The target is the B12-binding domain of human methionine synthase.

Target sequence: QGTIVLATVKGDVHDIGKNIVGVVLGCNNFRVIDLGVMTPCDKILKAALDHKADIIGLSGLITPSLDEMIFVAKEMERLAIRIPLLIGGATTSKTHTAVKIAPRYSAPVIHVLDASKSVVVCSQLLDENLKDEYFE

Starting minibinder sequence: QNYPRRNYSAFEQRLLYEYAPQIIDILRYGNMSRERKRMLIDGFRRIAGGYAEDAVREMERFL

Backbone model:
């Protein structure tokens, strides 16, 4: 029950895991906007704003993809965008997310490797956002 | 997941041993209608392009 933008970052073409997460989320009542592969930061952010995304998910399998994910998070912070960010892909880890990405972005940054856990994480993020907006 | 023993490519190994178990967990423990389960399995089959039919057969046991 929310809109999620998914993308494999610029320079990366490995999207099988992202596509599986997208199918799982779509089957669980999330609206998924999948931007495909080799998606530059400006396209990701434009789509997220145009579709009023509640969550952005980034994936990639090669080492440069981690650098691109860091760049995306820094650009979101610079632009005062506060959409929760999911990080996935074989080159990422919970430690990399916590050390390299999360310090550069003041909204939630969650590492997700498991498609089944992606549903729980997304549901929790939406519940927290709804509570904040509904508290009146 | 008891797949026939044979040589699998790296792509097939990821589908069978990395991605399919995630889908099977959702099918087994998720609170999904039969219709939603069918959609999920069909989505996986589409992504897999025919390379993981052993896994699809296993998934269909949970319909």
């Amino acid at each position: 029950q929310g809109t999620i933008v998914l993308a494999t970052v610029k320079g990366d073409v490995h999207d099988i895991g992202k596509n599986i997460v997208g199918v799982v989320l779509g089957c669980n009542n999330f609206r998924v906007i999948d931007l495909g592969v080799m998606t530059p930061c400006d396209k990701i952010l434009k789509a997220a704003l145009d579709h009023k995304a509640d969550i952005i998910g980034l994936s990639g399998l090669i080492t440069p993809s981690l650098d691109e994910m860091i760049f995306v998070a820094k650009e979101m912070e610079r632009l005062a965008i506060r959409i929760p960010l999911l990080i996935g892909g074989a080159t990422t880890s919970k430690t990399h997310t916590a050390v390299k990405i999360a310090p550069r972005y003041s909204a939630p940054v969650i590492h997700v490797l498991d498609a089944s856990k992606s549903v729980v994480v997304c549901s929790q993020l939406l519940d927290e956002n709804l509570k904040d907006e509904y508290f009146e | 997941q008891n797949y026939p023993r044979r040589n699998y490519s790296a792509f097939e190994q990821r589908l069978l041993y990395e991605y399919a178990p995630q889908i099977i967990d959702i099918l087994r423990y998720g609170n999904m209608s039969r219709e939603r389960k069918r959609m999920l399995i069909d989505g996986f089959r589409r992504i897999a392009g025919g390379y993981a039919e052993d896994a699809v057969r296993e998934m269909e046991r949970f319909l």

All structures and effects on binding here are computational predictions, not measurements.

The first design substitutes Ile23Phe and Met39Arg in the binder, which is predicted to leave it binding less tightly. Originally, Ile23 rests against target Ile20 and Met39 grazes target Cys27. The variant cannot be placed reliably, so contacts do not explain the loss. The starting sequence remains the template, the best design so far, on which the next is built.

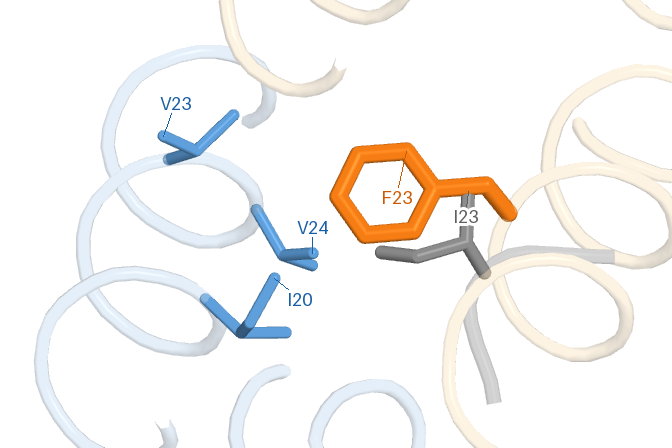
Ile23Phe near target Ile20, Val23 and Val24, with the old side chain gray, the new one orange and target residues blue. Only one of the repeated predictions is pictured each time, with dashes for its possible hydrogen bonds; some don't hold up in repeat predictions, and the text doesn't count them.

Met32Tyr with Met39Arg is classed as strongly affinity-enhancing in the prediction. Both methionines only brush target Cys27. Now Tyr32, in a loop, hydrogen-bonds to target Asn28, while Arg39, in helix 2, lies against that cysteine. Tyrosine adds a polar hydroxyl and arginine has a long stem for packing, so either could contribute. This design becomes the template.

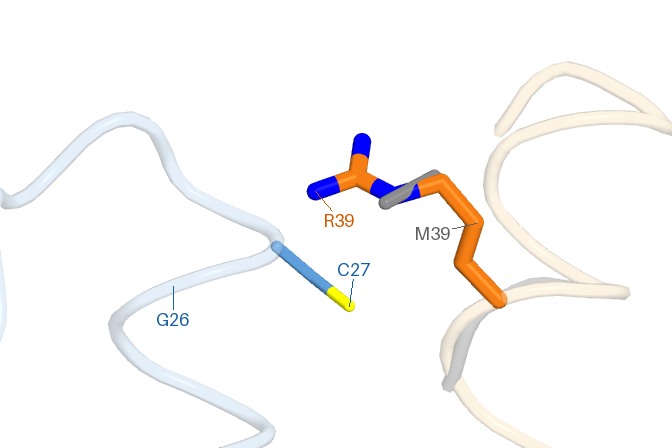
Met39Arg beside target Gly26 and Cys27.

For Gln22Lys with Ile47Met, the computed reading is a large loss in affinity. In the template, Gln22 of helix 1 contacts target Asp114 and hydrogen-bonds to the backbone of target Ala115, while Ile47 of helix 2 meets target Asn19, Ile20 and Val23. Longer, more flexible replacements may fit poorly, but there is no dependable structure to check. Neither is kept.

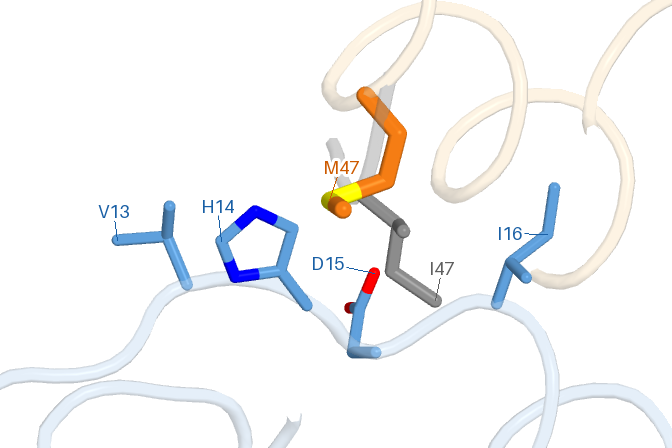
Ile47Met, with the old binder overlaid on the new pose, and target Val13, His14, Asp15 and Ile16.

In the modelled complex, Tyr19Val with Leu40Phe is a strongly affinity-reducing change. Tyr19, in helix 1, covers target Ile16, Gly17 and Ile20; Leu40, in helix 2, touches target Val24 and Cys27. Valine may be too short to reach over the glycine, or phenylalanine too bulky for its site, though the variant's placement is uncertain. The template stands.

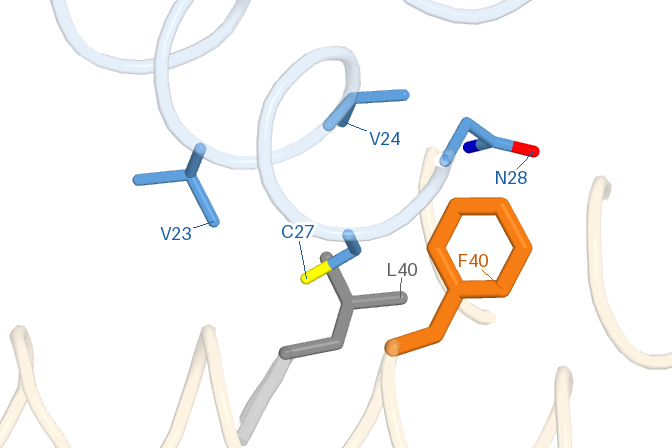
Leu40Phe with target Val23, Val24, Cys27 and Asn28.

Leu15Glu with Ile23Phe, both in helix 1, is expected to leave the binder holding the target more tightly. Glu15 settles against target Ile16, which leucine scarcely reached. Phe23 turns glancing contacts into packing across target Ile20, Val23 and Val24, a nonpolar patch suited to an aromatic ring. Binder Tyr8 and Glu12 also gain contact with target Ile16, and binder Phe11 with target Leu61. Since Phe23 was also in the first design, its value may depend on the surrounding sequence. Both substitutions enter the template.

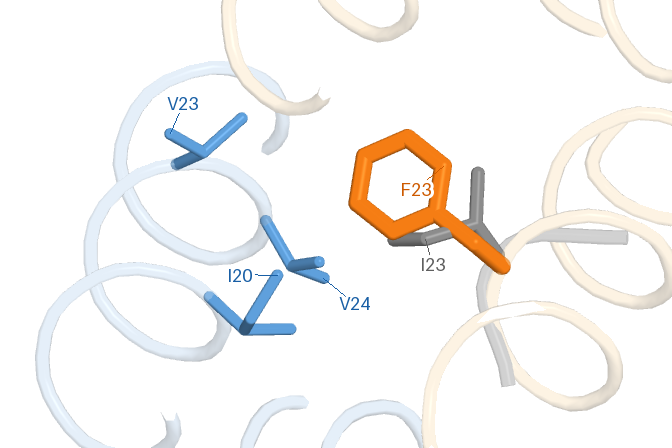
Ile23Phe alongside target Ile20, Val23 and Val24.

Gln22Asn with Tyr32Gln has a predicted classification of strongly affinity-reducing. Asn22 keeps the backbone bond to target Ala115 and adds hydrogen bonds to target Asp114 and Ser116. However, Gln32 loses the tyrosine's packing and hydrogen bond with target Asn28, and binder Arg36 stops packing against target Cys27. Extra hydrogen bonds need not improve an interface, partly because polar groups must shed water to form them. The pair is dropped.

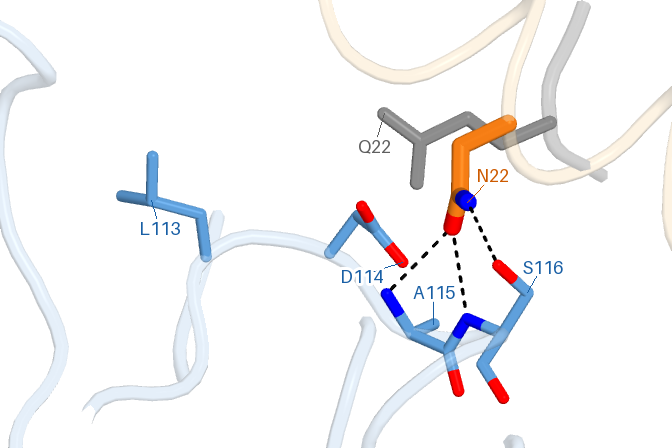
Gln22Asn beside target Leu113, Asp114, Ala115 and Ser116.

Our reading of the prediction for Tyr32Leu with Arg36Lys is a loss in affinity. Leu32 has neither ring nor hydroxyl and lets go of target Asn28. Arg36, in helix 2, lies against target Cys27 and hydrogen-bonds to its backbone, whereas Lys36 only skims target Cys27 and Asn29. Keeping the positive charge apparently does not preserve arginine's contacts. The template is unchanged.

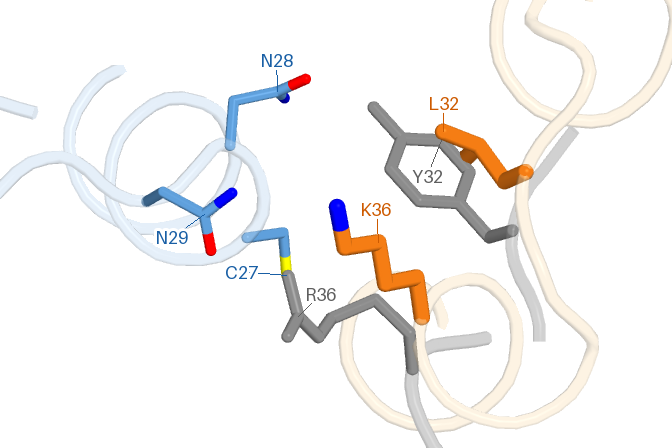
Arg36Lys and Tyr32Leu near target Cys27, Asn28 and Asn29.

For the binder in complex with the target, Arg6Asn with Gln22Glu is computed to be roughly affinity-neutral. Loop residue 6 gives up its salt bridge to target Asp15. Glu22, shaped like glutamine, retains the backbone bond to target Ala115 but brings negative charge close to target Asp114. New hydrogen bonds from binder Asn2 to target Asn19 and Asp34 may offset these costs. Neither substitution is carried forward.

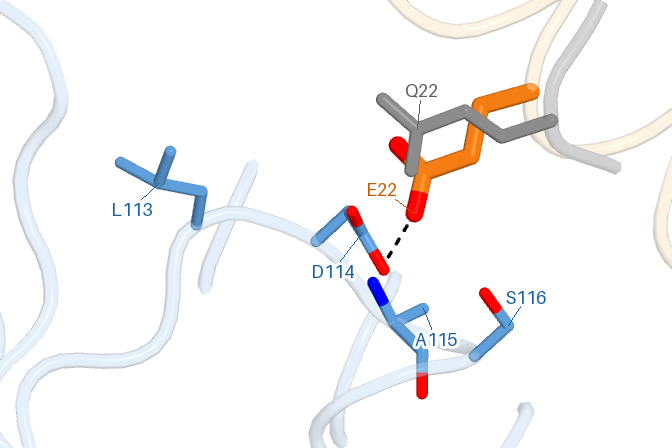
Gln22Glu with target Leu113, Asp114, Ala115 and Ser116.

Glu15Trp with Ile47Thr is predicted to leave the binder attached much less tightly. The template's Glu15 touches target Ile16, and its Ile47 touches target Asn19 and Ile20. Tryptophan could crowd the first site, and the smaller, polar threonine could cover the second poorly, but no trustworthy binding arrangement emerges to confirm this. Both are discarded.

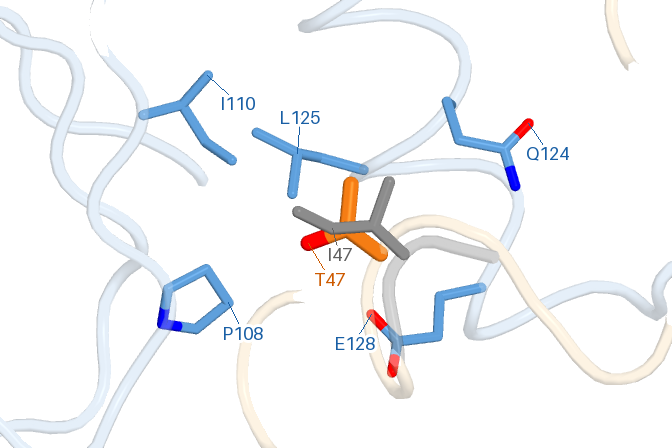
Ile47Thr, with the old binder overlaid on the new pose, and target Pro108, Ile110, Gln124, Leu125 and Glu128.

Gln22Glu with Ile26Lys falls, by prediction, in the affinity-reducing class. Ile26, in helix 1, sits against target Val24 and Ser116; lysine trades that packing for a hydrogen bond to the serine. Glu22 again approaches the like charge of target Asp114, now bonding to target Ser116 instead of Ala115, and binder Tyr32 loses target Asn28. The earlier neutral result with Glu22 casts suspicion on Lys26 without isolating it. The template stays.

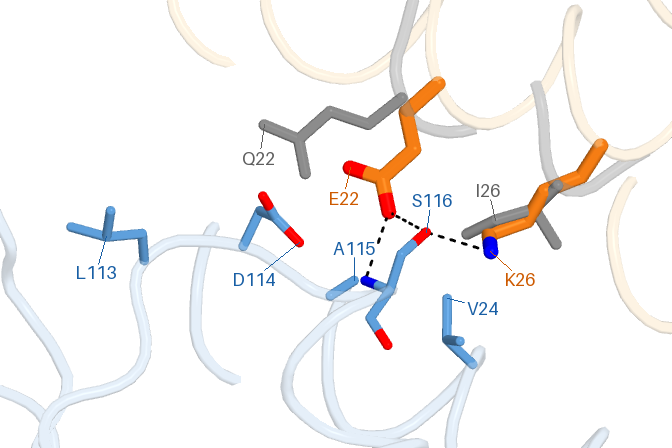
Gln22Glu and Ile26Lys near target Val24, Asp114, Ala115 and Ser116.

For Tyr32Met with Arg36Gln, we expect a loss in affinity. Both new side chains make only marginal contact with target Cys27, and the hydrogen bonds to its backbone and to target Asn28 disappear. Binder Tyr3 gains bonds to target Asp34 and Gly36, but these seem insufficient to compensate. Tyr32 and Arg36 remain in the template.

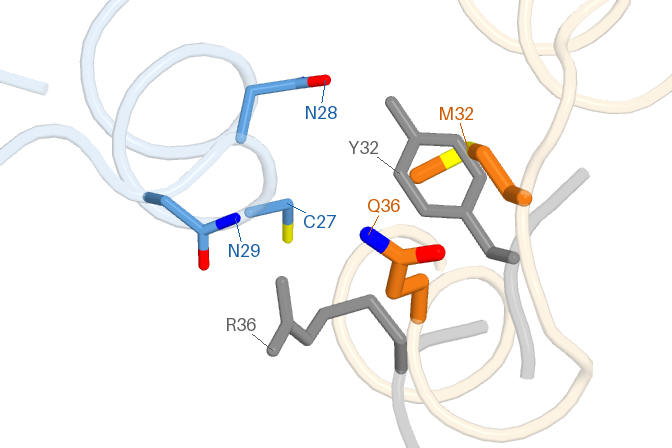
Arg36Gln and Tyr32Met beside target Cys27, Asn28 and Asn29.

In the computed complex, Phe11Lys with Gln22His is an affinity-reducing change. Lys11, in helix 1, loses the ring's nonpolar contact with target Leu61, a poor partner for a charged group. His22 keeps neither of glutamine's contacts with target Asp114 and Ala115, perhaps because its ring cannot take the amide's position. Binder Ile26 also slips off target Val24. Neither substitution is adopted.

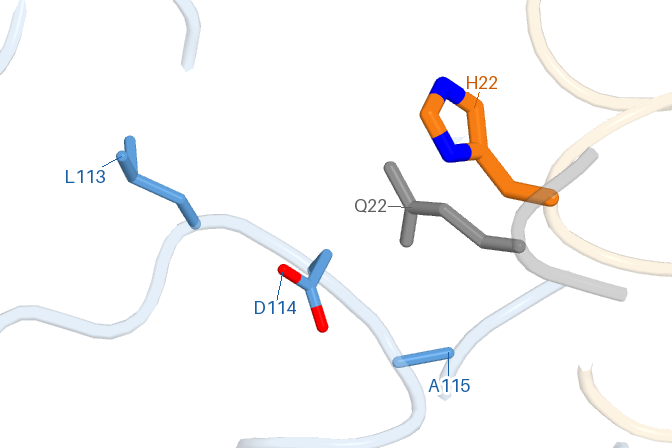
Gln22His with target Leu113, Asp114 and Ala115.

Lys37Arg with Gly49Ala is predicted to make the binder hold on more tightly. Position 37 is in helix 2 and position 49 in a loop, and neither touches the target consistently before or after, so contacts do not explain the gain. Alanine may stiffen the loop, or arginine may support the helix. Both join the template.

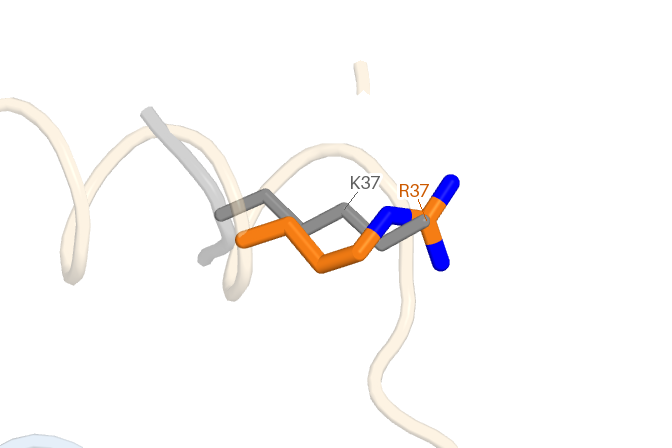
Lys37Arg, with no target residue near enough to draw.

The modelled classification of Gln22Leu with Ile26Tyr is strongly affinity-reducing. Leu22 still touches target Asp114, but its side chain cannot hydrogen-bond to target Ala115. Tyr26 keeps target Val24 and Ser116, leaves target Ala115, and reaches target Val119 and Asn28. Meanwhile, binder Phe23 loses target Val23, and binder Arg36 its bond to target Cys27, suggesting that the larger ring may displace the binder. The template is retained.

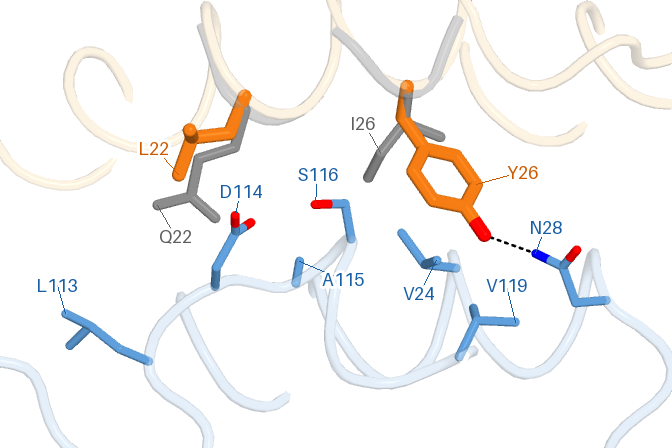
Ile26Tyr and Gln22Leu among target Val24, Asn28, Asp114, Ala115, Ser116 and Val119.

For Glu12Leu with Ile47Ser, the prediction reads as a large loss in affinity. Glu12, in helix 1, normally rests on target Ile16, and Ile47 on target Asn19 and Ile20. Serine offers little nonpolar surface, which may matter, but the variant has no reliable placement to show the cause. Neither is kept.

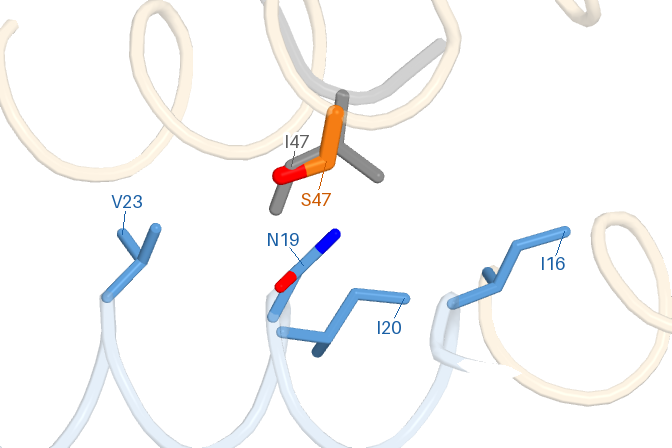
Ile47Ser near target Ile16, Asn19, Ile20 and Val23.

The best design overall carries Leu15Glu, Ile23Phe, Met32Tyr, Lys37Arg, Met39Arg and Gly49Ala, and is predicted to bind far better than the start.

Final sequence: QNYPRRNYSAFEQRELYEYAPQFIDILRYGNYSRERRRRLIDGFRRIAAGYAEDAVREMERFL

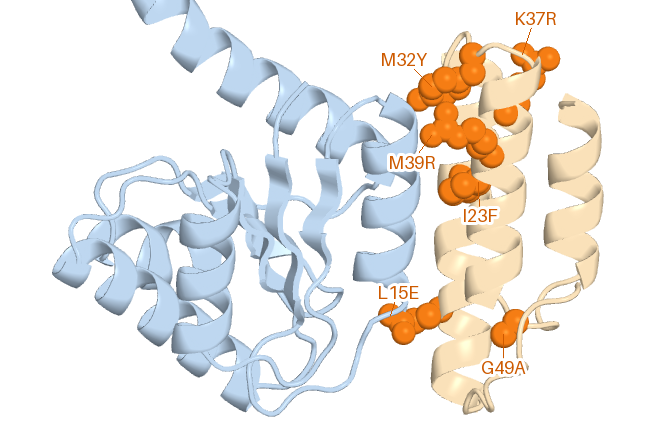
The final complex, with the target pale blue, the binder pale orange and side chains that differ from the start as orange spheres.

The predictions favor a binder that covers the target helix bearing Ile16, Ile20, Val23 and Val24 with aromatic and branched nonpolar side chains: Tyr19, Phe23, Ile26, Leu40, Phe44 and Ile47, with binder Phe11 on target Leu61 nearby. At the edges, they favor well-placed polar groups. Binder Tyr32, Arg36 and Arg39 engage target Cys27 through Asn29, and binder Gln22 bonds to the backbone of target Ala115, although glutamate is tolerated there in one pairing.

They disfavor designs that replace binder Tyr32 or Ile47, shorten Arg36, or put lysine or tyrosine at position 26, even when new hydrogen bonds appear. Because the substitutions all come in pairs, these preferences for single positions remain inferences.